# Designing a nanobody against a penicillinase repressor

The target is the penicillinase repressor from Halobacteria.

Target sequence: MTMRDQIWNAALEQLVAKGKFKAAEVMDELDLSERQRQTVRRTLRQLEEQGWLSRESKQSGIWRLGKKGRMLLNVSEDTIDESRE

Starting nanobody, numbered sequentially along the chain: QVQLQESGGGLVQAGGSLRLSCAASGSKFIILYTGWYRQAPGKEREFVAGINYNGDTNYADSVKGRFTISRDNDTVYLQMNSLKPEDTAVYYCAALVPAFSGPLGLTTYWGQGTQVTVSS

Structure prediction before any mutation:
Amino acid sequence: MTMRDQIWNAALEQLVAKGKFKAAEVMDELDLSERQRQTVRRTLRQLEEQGWLSRESKQSGIWRLGKKGRMLLNVSEDTIDESRE
Amino acid sequence: QVQLQESGGGLVQAGGSLRLSCAASGSKFIILYTGWYRQAPGKEREFVAGINYNGDTNYADSVKGRFTISRDNDTVYLQMNSLKPEDTAVYYCAALVPAFSGPLGLTTYWGQGTQVTVSS
């Protein structure tokens, strides 16, 4: 399990619970240090670029589900067949 | 890693009931969807029932009204009532979890299966 997987999972937990999060909340959930802040920020930007997350602007510190991310909350049995191990 | 373990299978007479459990253990991941699937000898695996993160459920037509899927914490259950010999199969649970590099941002974990045998 990679650090990027852990960041993605922690982000989704925050989004499901609160609808939004800040990078610091992901860092706290994963017990990450300030040394790892840039890795977290880079991962969140990659998820945004891919459509899983969104922000109001590139300067915003508040992350929300993106268009693709909202689809994850409605996954079905067909999704299991398409997302092979 | 997430590990799934099915339990509750066995031999039962037609008209009987069984309750299957799918327990998740290992690394803590949010599970976005859990499904039950079954495979009879010589047949393809088929969908039985599923439950998503929001609690929405879905069932195959062949089991509607007889089977009920539910979730309690990290365990998903399949209550099987009014069992028929046609329900005889190995039952598998499967879970969708977030994976950064996976297709659609997800990956699937499968259990090893539990045998259900319904005699006439």
């Amino acid at each position: 399990m990679t650090m990027r997987d852990q960041i993605w999972n922690a982000a989704l937990e925050q989004l499901v619970a609160k609808g939004k999060f800040k990078a610091a909340e992901v860092m706290d959930e994963l017990d990450l240090s300030e040394r790892q802040r840039q890795t977290v920020r880079r991962t969140l930007r990659q998820l945004e670029e891919q459509g899983w997350l969104s922000r109001e602007s590139k300067q915003s510190g508040i992350w929300r589900l993106g268009k693709k991310g909202r689809m994850l909350l409605n996954v079905s049995e067909d999704t299991i067949d398409e997302s092979r191990e | 890693q997430v590990q799934l373990q099915e339990s509750g299978g066995g031999l039962v007479q037609a008209g009987g009931s069984l309750r299957l459990s799918c327990a998740a253990s290992g690394s803590k991941f949010i599970i976005l969807y859990t499904g039950w699937y079954r495979q009879a000898p010589g047949k393809e695996r088929e969908f039985v029932a599923g439950i998503n993160y929001n609690g929405d459920t879905n069932y195959a037509d062949s089991v509607k009204g007889r089977f009920t899927i539910s979730r309690d914490n990290d365990t998903v259950y399949l209550q099987m009532n009014s069992l028929k010999p046609e329900d005889t199969a190995v039952y598998y649970c499967a879970a969708l979890v977030p994976a950064f590099s996976g297709p659609l941002g997800l990956t699937t974990y499968w259990g090893q299966g539990t045998q259900v045998t319904v005699s006439s």

All structures and binding effects described here are computed predictions, not experimental measurements.

## 1. I30S and N54Y

Problem: Are I30S in CDR1 and N54Y in CDR2 likely to strengthen binding?

Solution: No, they probably weaken it. Binder I30 lies against target L12, E13 and V16, while binder N54 hydrogen-bonds to the backbone of target L73. The variant cannot be placed reliably. Serine may be too small and polar for that patch, but either substitution could be responsible. The starting design remains the template, the best design so far.

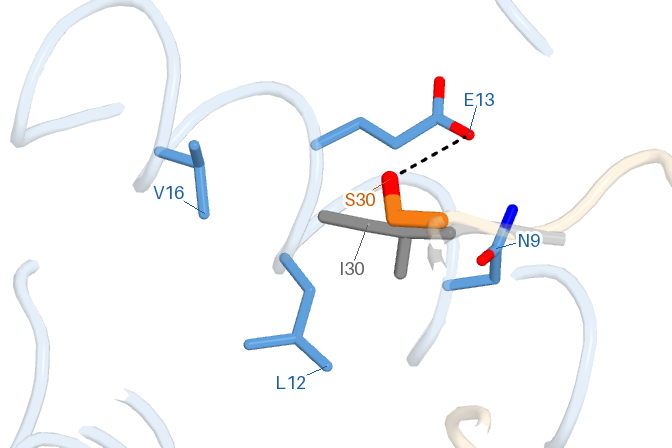
I30S beside target N9, L12, E13 and V16, with the old side chain gray, the new one orange and target residues blue. These views use one predicted model apiece and draw its polar contacts as dashes; some don't hold up in repeat predictions, and the text doesn't count them.

## 2. Y33N

Problem: Does Y33N in CDR1 hurt predicted binding?

Solution: No, it is essentially unchanged. Binder Y33 contacts target V75, S76, E77 and I80 and hydrogen-bonds to the E77 backbone. Asparagine only grazes this stretch, but backbone hydrogen bonds appear from binder K28 to target N9 and from binder L104 to target W52. Gains and losses may cancel. The template keeps Y33.

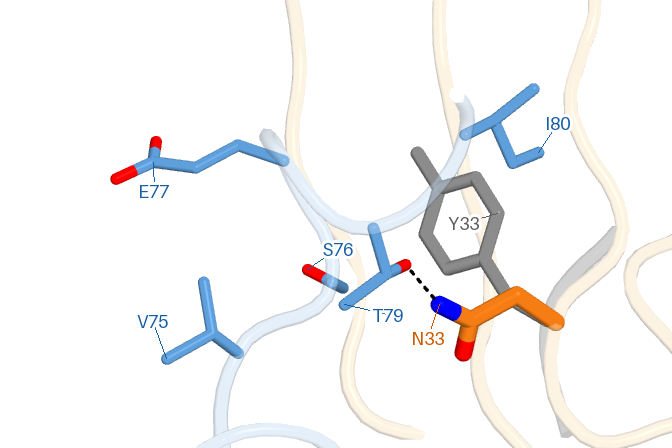
Y33N beside target V75, S76, E77, T79 and I80.

## 3. N52D and T108D

Problem: How should the variant with N52D in CDR2 and T108D in CDR3 rank against the template?

Solution: Far below it in predicted binding. Binder N52 skims target L73, N74 and V75, and binder T108 hydrogen-bonds to target S83. No dependable binding arrangement emerges. This end of the target is rich in acidic residues, so added negative charge may be repelled.

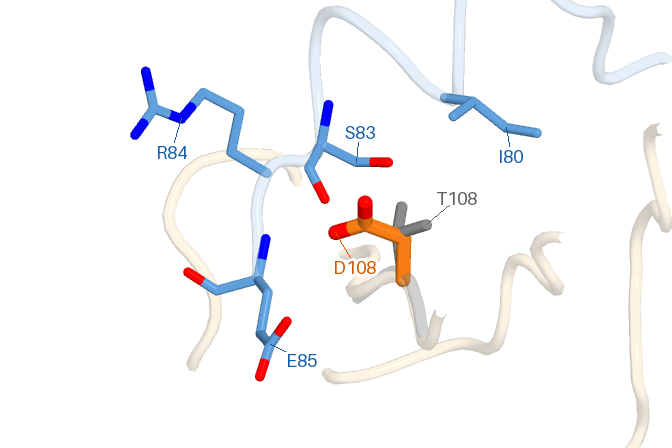
T108D laid onto the template's pose, near target I80, S83, R84 and E85.

## 4. I30T and T108I

Problem: Does the variant with I30T and T108I enhance binding?

Solution: No, predicted binding drops sharply, and the pose becomes uncertain. Threonine puts a hydroxyl where binder I30 meets target L12 and V16, while isoleucine lacks the hydroxyl that binder T108 can offer target S83. Either change in polarity could be costly.

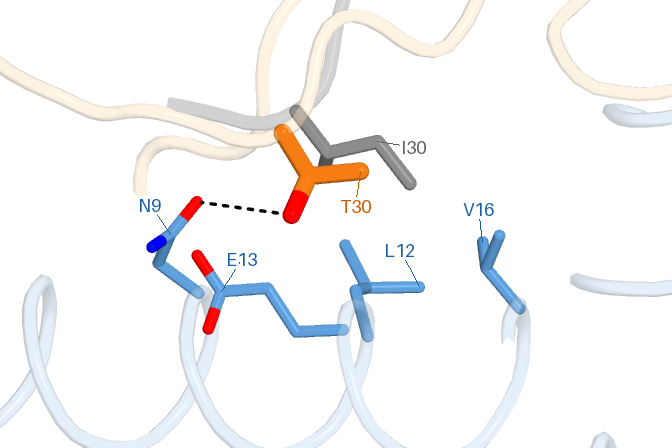
I30T beside target N9, L12, E13 and V16.

## 5. F29L and G105L

Problem: Plainly, do F29L in CDR1 and G105L in CDR3 help or harm binding?

Solution: The pair is predicted to harm it. Binder F29 rests against target M1 and N9, and the backbone of binder G105 hydrogen-bonds to target W8. Removing the ring could loosen packing, and replacing glycine could strain the loop, but there is no trustworthy pose to check either idea.

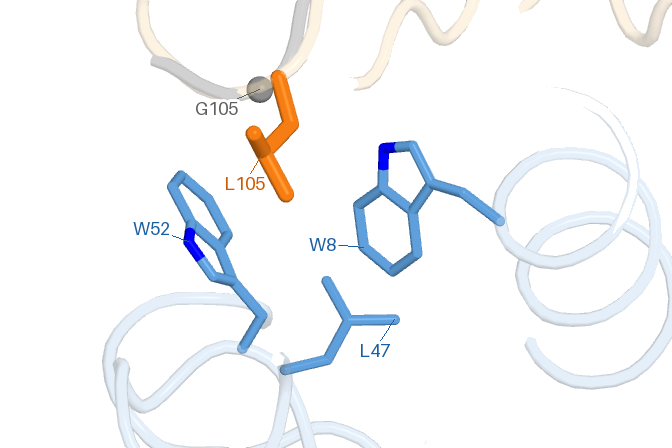
G105L beside target W8, L47 and W52.

## 6. L96E and L104Y

Problem: What verdict would you give L96E and L104Y, both in CDR3?

Solution: Favourable; predicted binding goes up. Binder L96 contacts target V75, T79 and I80, whereas glutamate finds no stable partner. At binder position 104, leucine and tyrosine both just brush target W52 and L72. Elsewhere, binder F29 gains target D5 and binder L32 gains target L73, while other contacts lapse. These exchanges do not clearly explain the gain. Both substitutions enter the template.

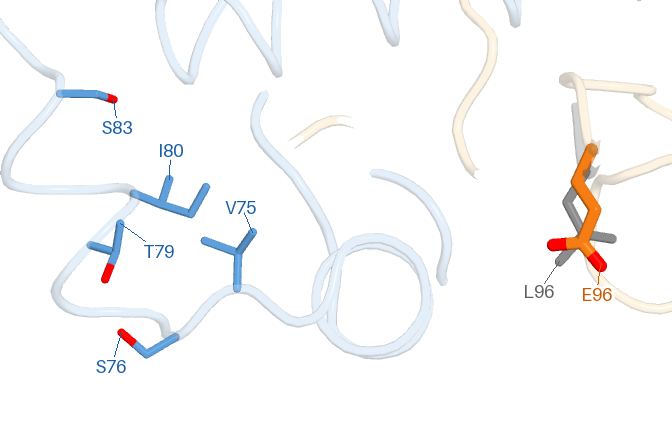
L96E beside target V75, S76, T79, I80 and S83.

## 7. I30V and Y109H

Problem: Are I30V in CDR1 and Y109H in CDR3 likely to strengthen binding?

Solution: No, they probably weaken it. Valine keeps the backbone hydrogen bond to target N9 but trades target V16 for L12 as the binder shifts. Neither residue at binder position 109 holds a lasting contact. Valine's shorter reach may matter, although histidine could act indirectly.

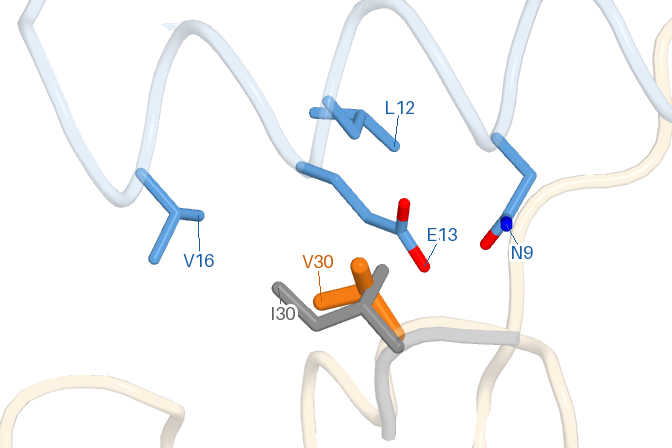
I30V beside target N9, L12, E13 and V16.

## 8. Y53W and F100Y

Problem: Do Y53W in CDR2 and F100Y in CDR3 hurt binding?

Solution: Yes, they are predicted to hurt it. Tryptophan preserves binder Y53's contacts with target V16 and L73. At binder position 100, tyrosine gives up packing against target T43 and Q46 for hydrogen bonds to Q46 and Q50, and the pose moves. New hydrogen bonds may not repay the cost of taking a hydroxyl out of water, though tryptophan's bulk could also contribute.

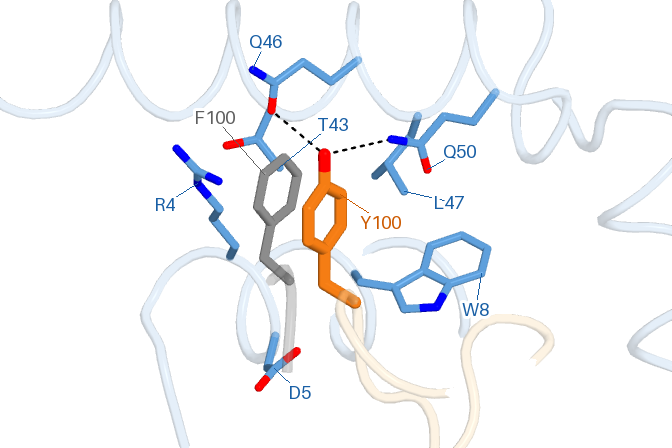
F100Y among target R4, D5, T43, Q46, L47 and Q50.

## 9. L32T and F100P

Problem: Where should the variant with L32T in CDR1 and F100P in CDR3 rank against the template?

Solution: Far below it, by prediction. Binder L32 meets target L72 and L73, while binder F100 nestles among target R4, D5, T43, Q46 and L47. The variant finds no convincing pose. Proline lacks both the aromatic ring and a backbone NH, which may cost the hydrogen bond to target D5. Threonine also offers less nonpolar surface than leucine.

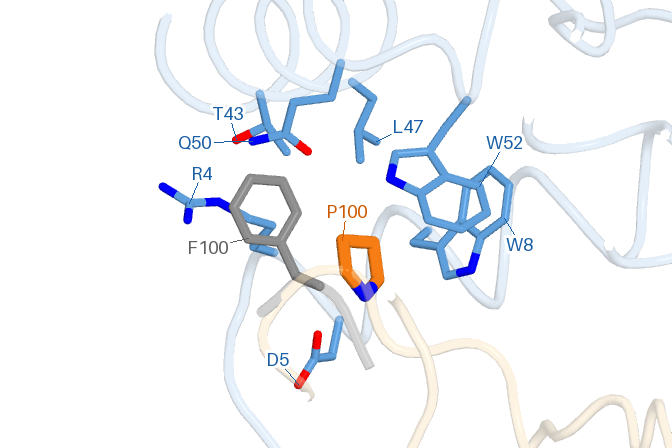
F100P among target R4, D5, W8, T43 and L47.

## 10. L32Q and A99F

Problem: Does combining L32Q in CDR1 with A99F in CDR3 enhance binding?

Solution: No, it greatly reduces predicted binding and leaves the binder's placement unresolved. Glutamine brings a polar amide to a position facing target L72 and L73. Binder A99 only lightly touches target D5 and W8, but light contact need not mean there is room for a ring.

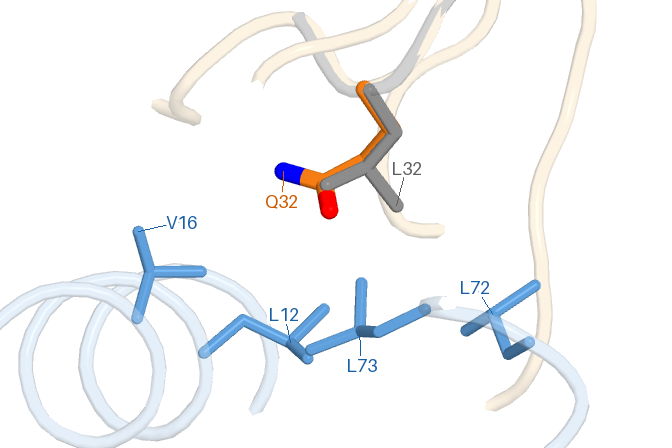
L32Q laid onto the template's pose, near target L12, V16, L72 and L73.

## 11. L32Y and Y53M

Problem: Put simply, do L32Y and Y53M help or harm binding?

Solution: They are predicted to harm it severely, and no reliable complex results. Tyrosine may be too large where binder L32 fits against target L72 and L73. Methionine removes the ring and hydroxyl of binder Y53, which covers target V16 and hydrogen-bonds to the target L73 backbone. The effects cannot be separated.

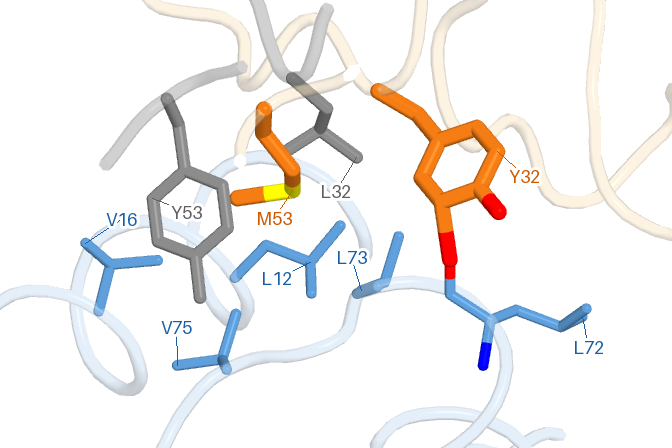
L32Y and Y53M beside target L12, V16, L72, L73 and V75.

## 12. Y53F and Y104L

Problem: What is your verdict on Y53F with Y104L?

Solution: Unfavourable; computed binding goes down. Phenylalanine still reaches target V16 but loses both the packing and the hydrogen bond with target L73, suggesting that the hydroxyl is useful. Restoring leucine at binder position 104 leaves only a faint contact with target W52, and this reversal may share the blame.

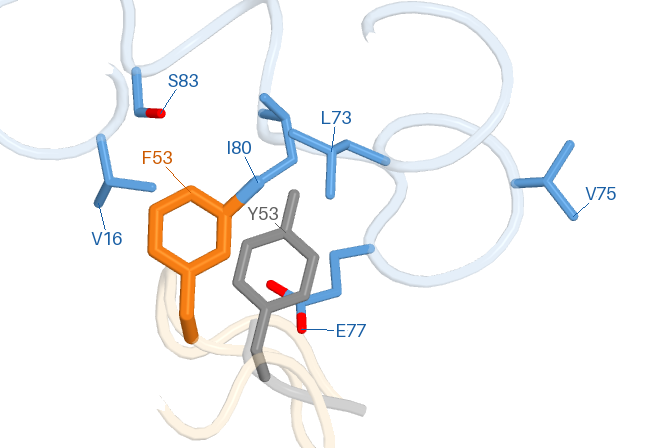
Y53F with target V16, L73, V75 and E77.

## 13. K28V and P98K

Problem: Are K28V in CDR1 and P98K in CDR3 likely to strengthen binding?

Solution: No, they probably weaken it greatly. Binder P98 sits against target W8, N9 and L12, where a long, charged lysine plausibly fits worse than a compact, rigid ring. Binder K28 bonds to target N9 through its backbone, which valine could in principle also do. With no settled pose, suspicion of P98K remains an inference.

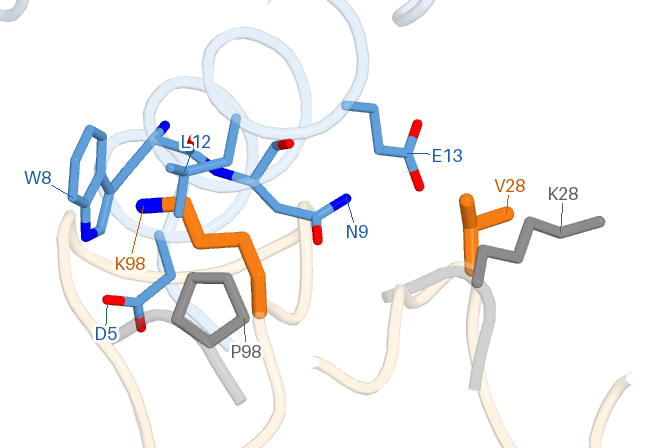
P98K and K28V laid onto the template's pose, near target D5, W8, N9, L12 and E13.

## 14. I30L and G105Y

Problem: Do I30L and G105Y hurt binding?

Solution: Yes, modelled binding suffers. Both positions keep their backbone hydrogen bonds. Leucine contacts target L12 in place of E13 and V16, and tyrosine adds packing against target W8, L47, Q50 and W52. Extra contact does not guarantee a gain: isoleucine's shape or glycine's backbone freedom may be worth more.

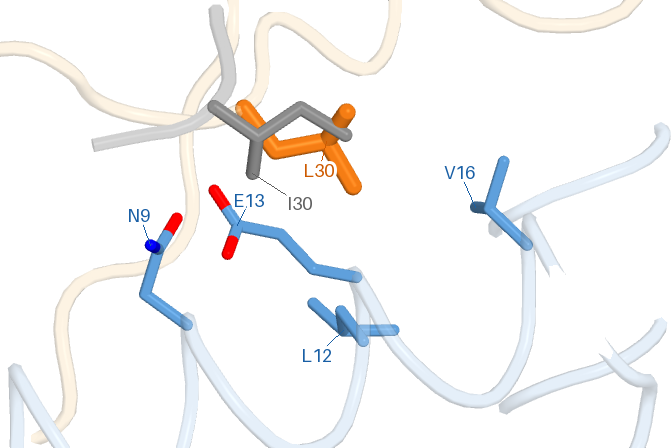
I30L beside target N9, L12, E13 and V16.

## 15. N52D and A99G

Problem: How should the variant with N52D and A99G rank against the template?

Solution: Below it in predicted binding. Contacts at the substituted positions hardly change, yet the binder shifts. Despite some new contacts, binder F29 and F100 lose packing against target D5, and binder L106 leaves target L72. A looser CDR3 or the added negative charge could be acting indirectly.

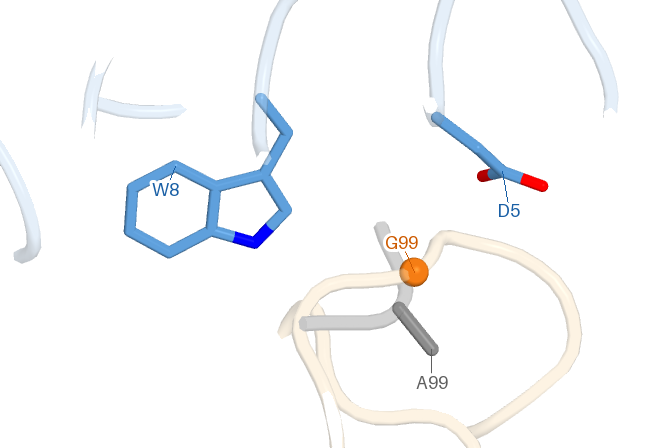
A99G beside target D5 and W8.

## 16. I30T and F100Q

Problem: Does the variant with I30T and F100Q enhance binding?

Solution: No, a large reduction is predicted. Binder I30 leans on target E13 and V16, and binder F100 fits between the helices bearing target R4 and L47. Both become more polar, probably sacrificing hydrophobic packing, although the modelled complex is too uncertain to show it.

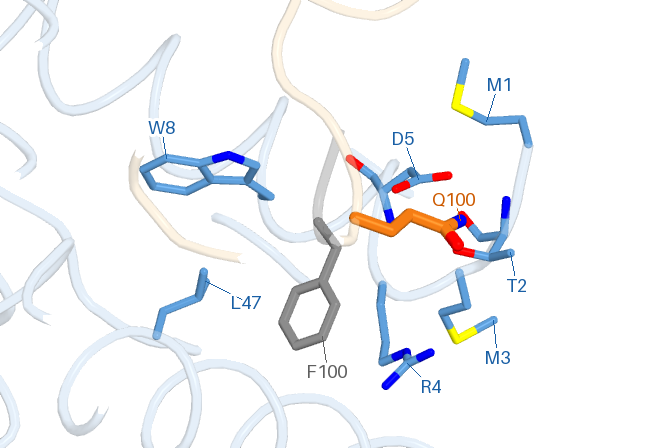
F100Q laid onto the template's pose, near target R4, D5, W8 and L47.

## 17. S27Y and L106T

Problem: In plain terms, do S27Y in CDR1 and L106T in CDR3 help or harm binding?

Solution: They are predicted to help. Binder S27 has no consistent partner in the template, whereas tyrosine reaches target M1 and Q6. Threonine preserves binder L106's contact with target L72, though binder L32 loses target L73. The new aromatic packing is a plausible cause, but it is not tested alone. Both substitutions join the template.

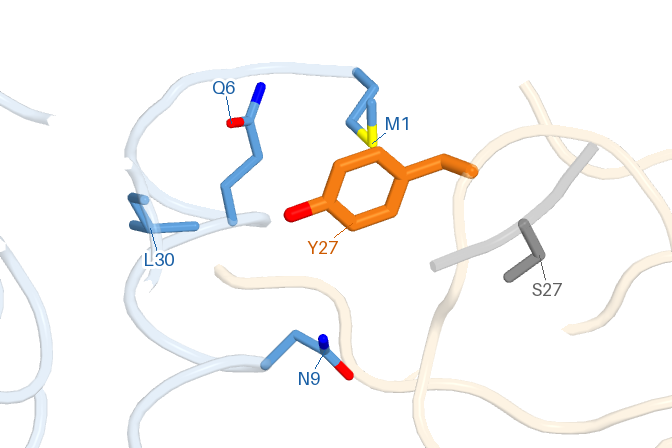
S27Y beside target M1, Q6, N9 and L30.

## 18. F29Y and F100L

Problem: What verdict would you give F29Y with F100L?

Solution: Strongly unfavourable; predicted binding falls steeply. Binder position 29 keeps target M1 and N9, but leucine at 100 exchanges target T43 and Q46 for W8 and W52. As the pose moves, binder P98 loses target W8 and N9, binder Y27 loses target Q6, and binder D56 approaches the like-charged target E77. The F100 ring may therefore help orient the whole binder.

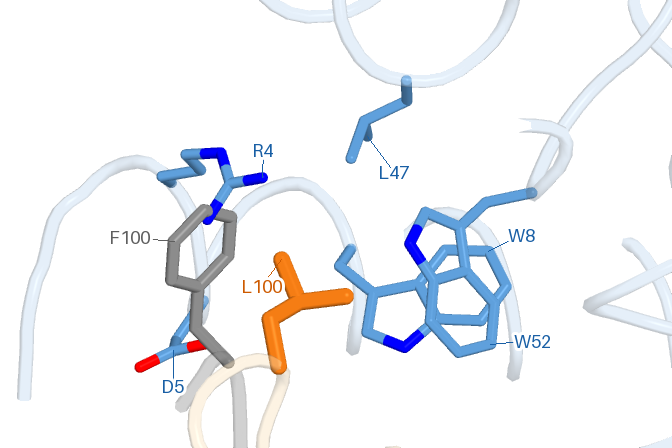
F100L with the template laid onto the new pose, near target R4, D5, W8, L47 and W52.

## 19. G102S

Problem: Is G102S in CDR3 likely to strengthen binding?

Solution: Yes, likely. Neither glycine nor serine makes a sustained contact with the target, so direct contacts do not explain the gain. Serine may steady the loop by restricting its backbone. The substitution enters the template.

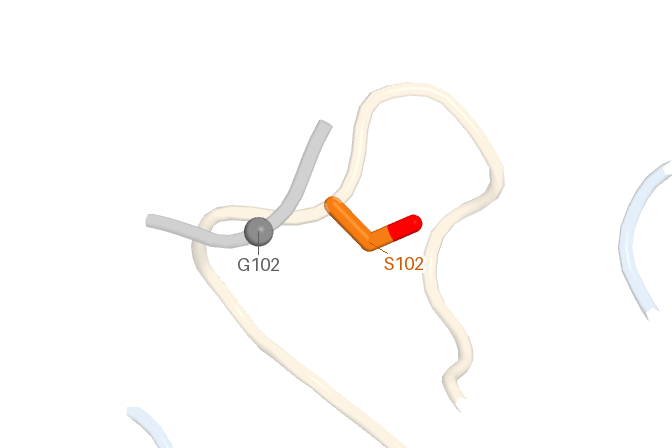
G102S, with no target residue close enough to be drawn.

## What this target wants from a binder

The best design carries S27Y, L96E, G102S, L104Y and L106T. Its predicted binding is far better than the starting design's, and its interface is modelled with confidence.

Final sequence: QVQLQESGGGLVQAGGSLRLSCAASGYKFIILYTGWYRQAPGKEREFVAGINYNGDTNYADSVKGRFTISRDNDTVYLQMNSLKPEDTAVYYCAAEVPAFSSPYGTTTYWGQGTQVTVSS

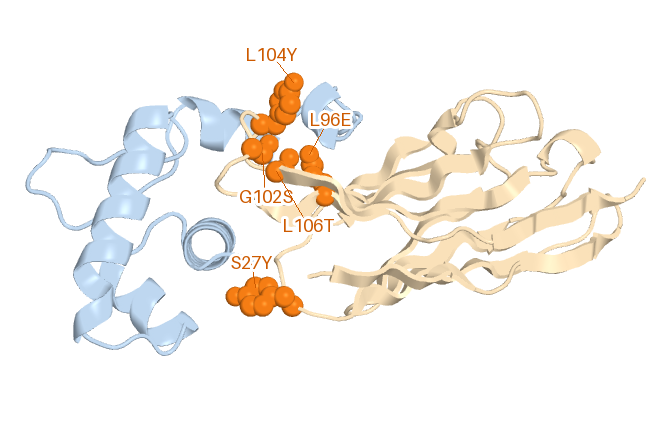
The final complex, with the target pale blue, the binder pale orange and side chains that differ from the start as orange spheres.

Along the target's helices, the predictions favor closely fitted nonpolar side chains: binder F100 between target R4 and L47, binder P98 against target W8 and L12, and binder I30 against target E13 and V16. Backbone hydrogen bonds link binder I30, F100 and G105 to target N9, D5 and W8, respectively. Aromatic rings at binder positions 27 and 29 cover target M1.

Around target L72 and L73, they favor leucine at binder position 32 and a hydrogen-bonding tyrosine at 53, with threonine accepted at 106. Serine is preferred to glycine at binder position 102, away from the interface. In the final model, binder E96 also forms a salt bridge with target R84, and binder Y33 and Y104 rest against target I80 and S83, respectively, although Y33 appears replaceable.

The predictions disfavor variants that reshape or add polarity to binder positions 30, 32 and 100, replace Y53 or P98, enlarge G105, resize A99, or put aspartate at 52 or 108. These cautions come from paired substitutions, so the cost of each alone remains uncertain.